# Reading an antibody interface with (S)-ureidoglycine aminohydrolase

The target is a Burkholderiales (S)-ureidoglycine aminohydrolase cupin domain-containing protein, or one domain of it: MYCGVWRCEPGHWRIAFGPHEHELFTVLTGRCRVHAASGGWQEAGPGEALYLPPGFEGSFEVLEALTKTYAIVDRG

The starting binder is an antibody Fv: VH: EVKLEESGAELVRPGASVTLSCAASGYTFTDYAIHWVKQPPVGGLEWIGTLRPFYDRTAYNQNFKGRATLTADKSSSTAYMELRSLTSEDSAVYYCTRDEVYRAGGRDENGMDYWGQGTSVTVSS VL: DIQMTQSPSSLSASLGGKVTITCQSSQDVNKFLGWYQHKPGKGPRLLIHYANYLQPDIPSRFSGSGSGRDYSFSISNLEPEDTATYYCLQDFFYPWTFGAGTKLELK

Folding the sequences together gives this model.
Amino acid sequence: MYCGVWRCEPGHWRIAFGPHEHELFTVLTGRCRVHAASGGWQEAGPGEALYLPPGFEGSFEVLEALTKTYAIVDRG
Amino acid sequence: EVKLEESGAELVRPGASVTLSCAASGYTFTDYAIHWVKQPPVGGLEWIGTLRPFYDRTAYNQNFKGRATLTADKSSSTAYMELRSLTSEDSAVYYCTRDEVYRAGGRDENGMDYWGQGTSVTVSS
Amino acid sequence: DIQMTQSPSSLSASLGGKVTITCQSSQDVNKFLGWYQHKPGKGPRLLIHYANYLQPDIPSRFSGSGSGRDYSFSISNLEPEDTATYYCLQDFFYPWTFGAGTKLELK
């Protein structure tokens, strides 16, 4: 399991999680969206959390310079 | 330097199969997806599918699903595409290309930034 | 599947001039729109990703813009080497889809 604080300026990139990879994060500052490859999205701002399940395919968008805390599980 | 070396030209008969290879060097093979793109003699580019070597994960354009199979050999950093049941419409140049894929904790900043030189496939009777 | 409508299909321009090529997607692709240059006998070359980010080693006379469903690509100060076919690509939804291409010829 990996935990930490992560910072990123605005940007948008694709995510493809493996069958045992998942992430829970909480936004401290900034704003982001997580988009599913099948369509739709969820947004998070300060104090809000999102969960990215195993096998997730989509994209991560940083709308405003983001600081988040995260926990990532990768069983292999 | 990053290189994607594709296999040589193929001349095949209708109904046959062909396997094309794409040997990668100059980067960590499992950090990137390999995509395959078709260029027919007339018309534009068509995306065939992708393979993520780290997990052997694939996705296919429906136009090729059931006829194309993408695989990789991680020990030789080589990707493969098998095309089956070939017709004259499959005559084309086929490219492999890489695309950085976000793993948990990282980010992708590039599109399909390096391409192979292309493999010509000619299907004729 | 996402339809990419690229215009024009061909164009002719003078050295030192400027051209603009457009792509419209059938759905919002969230700026996951790349521009590629393709010359005969070679693999495509990525010029711009994420609608407006110029790749390393690509001259600043190449530019891209747009969001949502409407994207543009421009080349200024045209040089003879710019003779090529140019494609947009949406790389947000599977299957990834190219525009039909724009063949650029310099006089």

Numbering is sequential along each chain. Binder residues are marked VH or VL, and unmarked residues are the target's. The site centres on the strand carrying His12, Trp13 and Arg14 and the loop from Ile15 to Pro19, with Glu21, His35 and Glu57 nearby.

All structures and effects here are computed, not measured. Each design mutates the incumbent, the best so far, and is compared with it.

## CDR-H2 and the target's Ala16 loop

Problem. We put lysine in place of VH Arg52, which grazes Ala16, and glycine in place of VL Asn30, which rests on His12. Is this favourable or unfavourable for predicted binding?

Solution. Unfavourable. No reliable pose emerges, so the contacts offer no explanation. The starting design remains the incumbent.

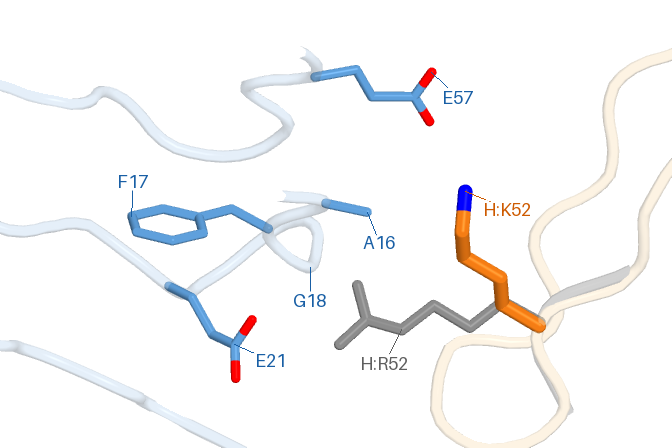
Lysine (orange) in place of VH Arg52 (gray), laid onto the earlier pose, with target Ala16, Phe17 and Glu57 (blue). Only one of the repeated predictions is pictured each time, with dashes for its possible hydrogen bonds; the text goes by what most predictions agree on, which may be fewer bonds.

Problem. True or false: predicted binding strengthens with glutamine in place of VH Arg52, beside Ala16, and lysine in place of VH Tyr102, which lies against Trp13 and Ile15.

Solution. False; it is essentially unchanged, and the incumbent stays. The glutamine makes no lasting contact, while the lysine pairs backbone to backbone with Ala16, perhaps offsetting the lost ring.

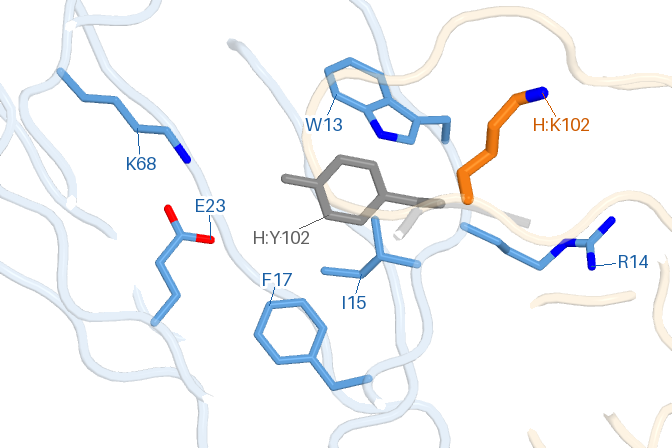
Lysine in place of VH Tyr102, with target Trp13, Arg14 and Ile15.

Problem. VH Arg57 bonds to Phe17's backbone and salt-bridges Glu57; VH Asp99 salt-bridges Arg14. Is modelled binding better with methionine and tyrosine in their respective places?

Solution. Not better; about the same, so neither is kept. Methionine meets Gly18 and Pro19, and tyrosine lies against Arg14. VL Asp91 also loses its salt bridge, but new packing and hydrogen bonds may compensate.

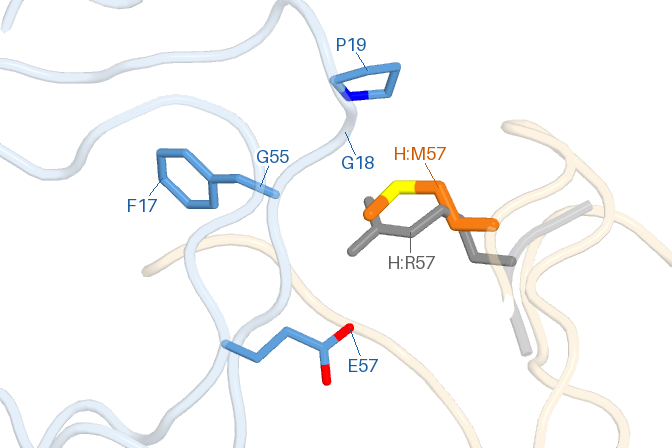
Methionine in place of VH Arg57, with target Gly18, Pro19 and Glu57.

Problem. VH Tyr55 covers Gly18 and Pro19 and hydrogen-bonds to Glu21; VL Phe93 brushes Ala36, Ala37 and Gly39. State whether phenylalanine in place of the first and leucine in place of the second favour predicted binding.

Solution. They look neutral, and the incumbent stays. Phenylalanine keeps Pro19 and leucine meets Ala37, suggesting that nonpolar contact suffices here.

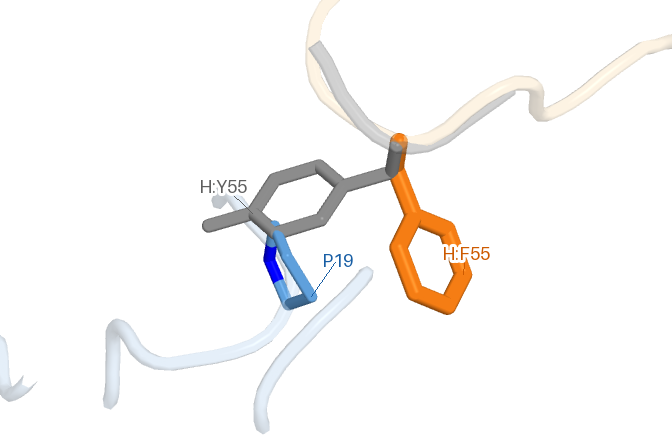
Phenylalanine in place of VH Tyr55, with target Pro19 and the old binder laid onto the new pose.

## The CDR-H3 tip and the aromatic contacts

Problem. True or false: arginine in place of VH Ala104, which sits against Phe17, strengthens predicted binding.

Solution. True, and this becomes the incumbent. Arginine reaches Tyr2 and Ile72, probably because its long side chain spans a gap that alanine cannot. VL Tyr50 also gains a hydrogen bond to His12.

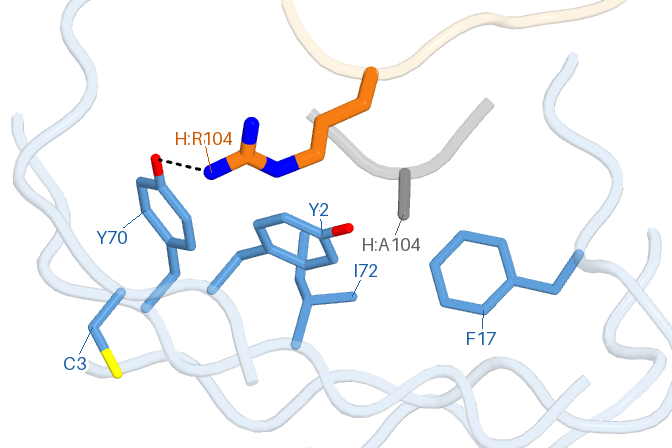
Arginine in place of VH Ala104, with target Tyr2, Phe17 and Ile72.

Problem. Is modelled binding better with aspartate in place of VH Gly105, which skims Trp6, and leucine in place of VL Phe92, which spans His35 to Ala37, Gly58 and Ser59?

Solution. No, it is worse, and both are dropped. The pose is uncertain. A smaller side chain on that broad patch could be responsible, as could a new charge near Trp6.

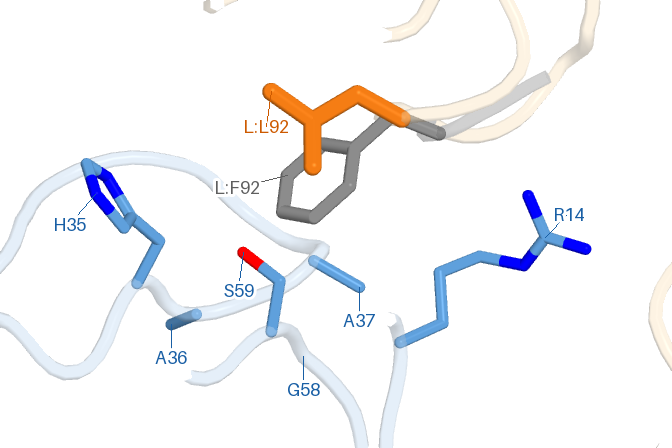
Leucine in place of VL Phe92, with target His35, Ala37 and Ser59.

Problem. Now take phenylalanine in place of VH Tyr55 alone, where the ring covers Gly18 and Pro19. Favourable or unfavourable for predicted binding?

Solution. Neither, so tyrosine stays. Phenylalanine holds the same contacts and adds Phe17, while VH Arg104 leaves Tyr2. The hydroxyl seems dispensable in this setting.

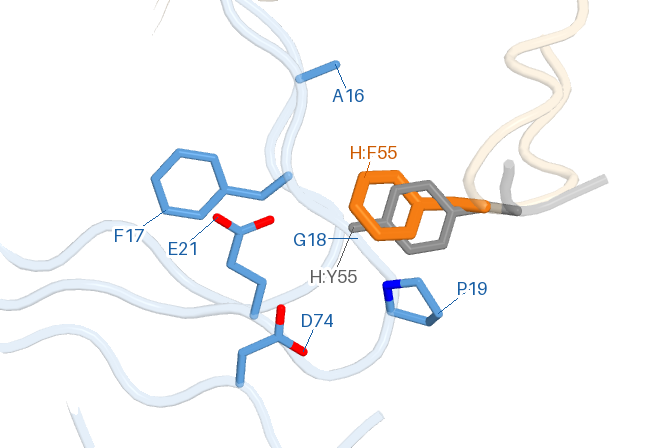
Phenylalanine in place of VH Tyr55, with target Phe17, Gly18 and Pro19.

Problem. We put tryptophan in place of VH Tyr55, over Gly18 and Pro19, and serine in place of VL Phe32, which contacts His12, Trp13, Arg14 and Ser59. True or false: predicted binding strengthens.

Solution. False; it gets far weaker, with no dependable pose, and the incumbent stays. Serine likely cannot cover what the ring did, though the bulkier tryptophan may share the blame.

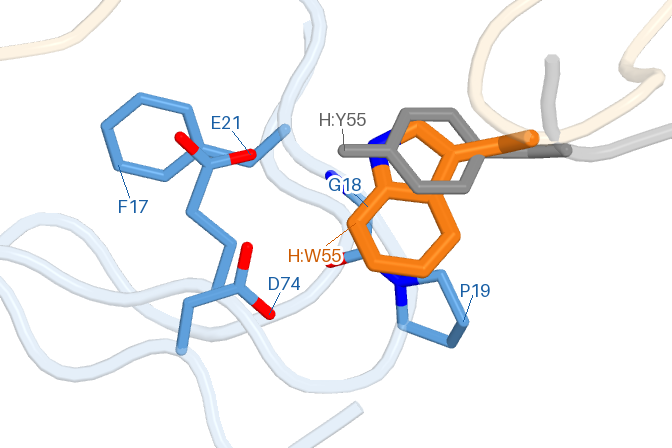
Tryptophan in place of VH Tyr55, with target Gly18, Pro19 and Glu21.

## CDR-H3 alongside CDR-L3

Problem. VH Val101 just reaches Ala16, and VH Arg107 brushes Pro10, Gly11 and Trp13. Is modelled binding better with isoleucine and proline in their respective places?

Solution. Better, yes, and both carry forward. Isoleucine settles against Ala16, proline grazes Trp13, and VH Tyr102 gains a backbone bond to Ala16. Fuller packing, a stiffer loop, or both may explain it.

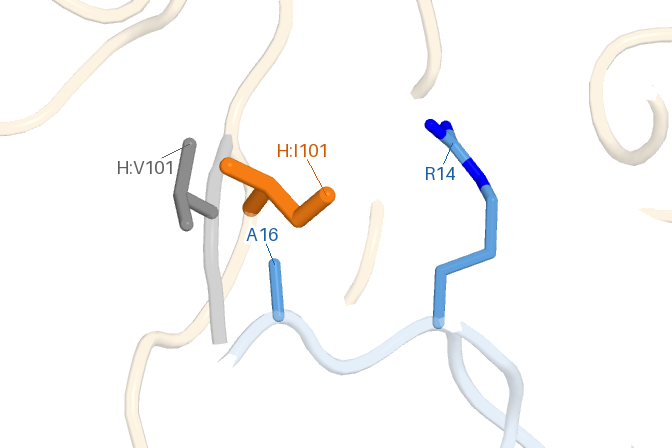
Isoleucine in place of VH Val101, with target Arg14 and Ala16.

Problem. State whether predicted binding favours tyrosine in place of both VH Pro107, which grazes Trp13, and VL Phe93, which rests on Ala37.

Solution. The pair is unfavourable and is dropped. The VH tyrosine packs against Trp13 and the VL tyrosine adds Gly39, but VL Tyr50 loses its bond to His12. That loss, or a looser loop, may outweigh the added contact.

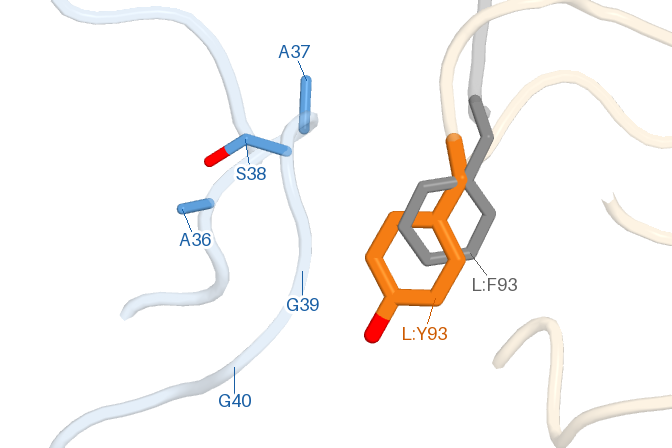
Tyrosine in place of VL Phe93, with target Ala37 and Gly39.

Problem. VH Arg103 now only skirts Ala16, Phe17 and Glu21, and VL Tyr94 skirts Glu57. True or false: serine and lysine in their respective places strengthen predicted binding.

Solution. True, giving a new incumbent. Serine hydrogen-bonds to Glu21 and lysine salt-bridges Glu57. Giving these carboxylates well-placed partners plausibly outweighs the backbone bonds lost to Ala16 and Gly55.

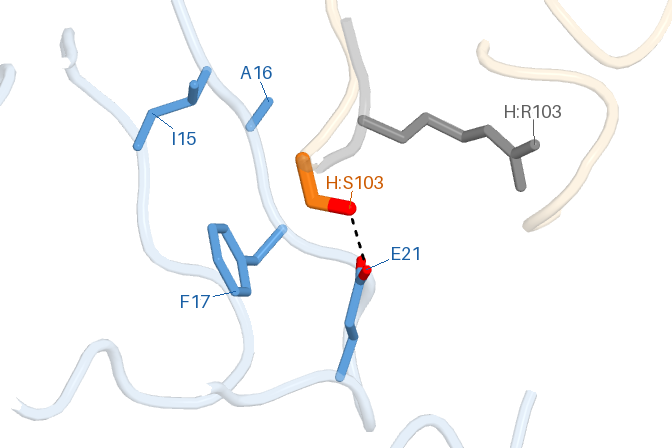
Serine in place of VH Arg103, with target Ala16, Phe17 and Glu21.

Problem. Is modelled binding better with valine in place of VH Arg104, now lightly touching Tyr2 and Ile72, and threonine in place of VH Gly106, which brushes Trp13?

Solution. No, it is worse, and the incumbent stays. Valine makes no stable contact, and threonine only grazes Trp6 and Trp13. The loop may miss arginine's reach or glycine's flexibility.

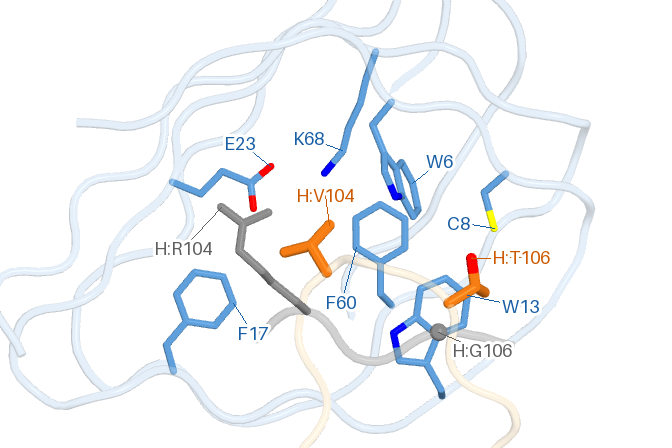
Valine in place of VH Arg104 and threonine in place of VH Gly106, with target Trp6, Trp13 and Phe17.

## The target's stretch from His12 to Glu21

Problem. We put aspartate in place of VH Glu109, which lies against Trp13 and bonds to Arg14's backbone and side chain, and glycine in place of VL Tyr50, which packs and hydrogen-bonds with His12. Favourable or unfavourable for predicted binding?

Solution. Unfavourable, so neither is kept. Aspartate preserves the glutamate's interactions, whereas glycine leaves His12, making the missing tyrosine the likelier cause.

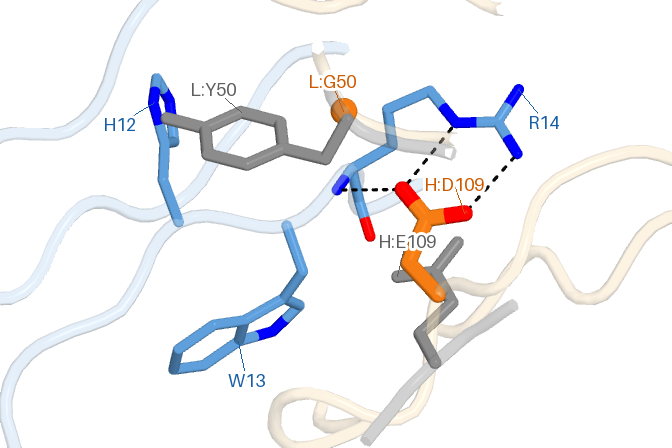
Aspartate in place of VH Glu109 and glycine in place of VL Tyr50, with target His12, Trp13 and Arg14.

Problem. VH Tyr102 now only brushes Arg14 to Ala16, and VL Trp96 brushes Arg14. True or false: lysine and phenylalanine in their respective places strengthen predicted binding.

Solution. True, and both join the incumbent. Lysine restores the backbone pairing with Ala16, while phenylalanine still grazes Arg14. This lysine also appeared in a neutral pair, so context or its partner mutation may matter.

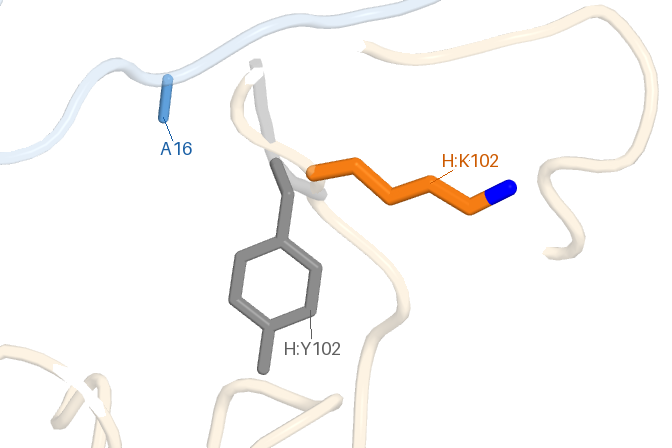
Lysine in place of VH Tyr102, with target Ala16.

Problem. VH Tyr55, over Gly18 and Pro19, and VH Ser103, against Phe17, both hydrogen-bond to Glu21. Is modelled binding better with phenylalanine and tyrosine in their respective places?

Solution. No, it is worse, and both are dropped. The new tyrosine packs against Phe17, Glu21 and Ile72, but the bonds to Glu21 vanish, as does VH Lys102's pairing with Ala16. Packing apparently cannot repay those losses.

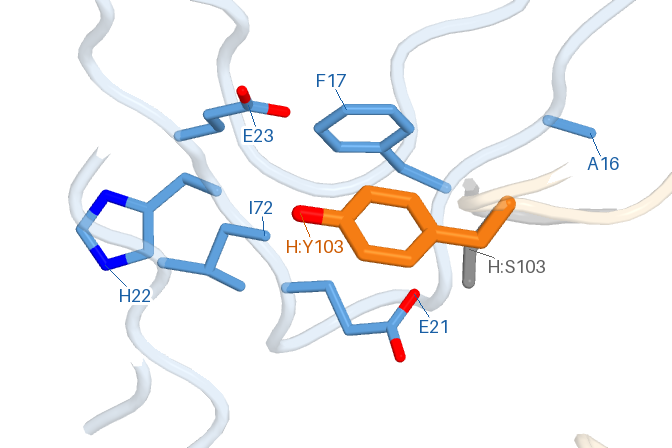
Tyrosine in place of VH Ser103, with target Phe17, Glu21 and Ile72.

Problem. State whether predicted binding favours tyrosine in place of VH Arg52, now packed against Ala16 and bonded to its backbone, with phenylalanine in place of VH Gly105, which has no lasting contact.

Solution. The pair is unfavourable, and the incumbent stays. Tyrosine trades the backbone bond for one to Glu57, and phenylalanine meets Trp6, Tyr70 and Ile72. VH Ser103 loses Glu21, perhaps because the loop shifts.

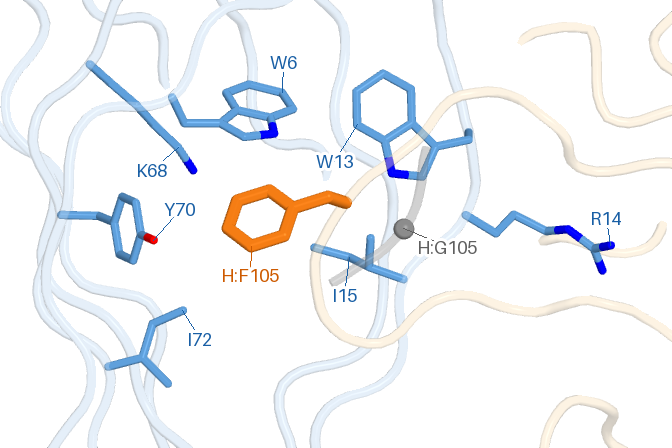
Phenylalanine in place of VH Gly105, with target Trp6, Tyr70 and Ile72.

## What this target wants from a binder

The best design overall has a confidently modelled interface and far better predicted binding than the start: VH: EVKLEESGAELVRPGASVTLSCAASGYTFTDYAIHWVKQPPVGGLEWIGTLRPFYDRTAYNQNFKGRATLTADKSSSTAYMELRSLTSEDSAVYYCTRDEIKSRGGPDENGMDYWGQGTSVTVSS VL: DIQMTQSPSSLSASLGGKVTITCQSSQDVNKFLGWYQHKPGKGPRLLIHYANYLQPDIPSRFSGSGSGRDYSFSISNLEPEDTATYYCLQDFFKPFTFGAGTKLELK

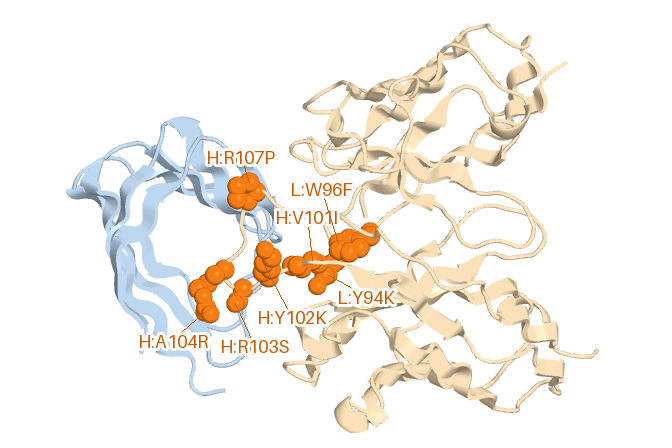
The final complex, target pale blue and binder pale orange, with side chains that differ from the start as orange spheres.

It carries VH Ile101, Lys102, Ser103, Arg104 and Pro107, with VL Lys94 and Phe96. Only VH Arg104 was tested alone.

The predictions favour rings at VL Phe32 and VL Tyr50 over His12 and its neighbours, at VL Phe92 across the His35 patch, and at VH Tyr55 over Pro19. Around Ala16, they favour nonpolar packing from VH Ile101 and backbone hydrogen bonding from VH Arg52 and VH Lys102. Compact VH Pro107 suits Cys8 and Trp13.

Polar partners complete the modelled fit. VH Asp99 and VL Asp91 meet Arg14, though a design without those salt bridges holds level. VL Lys94 meets Glu57. Glu21 accepts hydrogen bonds from VH Tyr55 and VH Ser103 and a salt bridge from VH Arg104, whose length also reaches Ile72.

With the caution that these mutations came in pairs, the predictions disfavour shrinking the rings at VL 32, 50 and 92, replacing the glycines at VH 105 and 106, and adding bulk at the expense of hydrogen bonds to Glu21 or His12.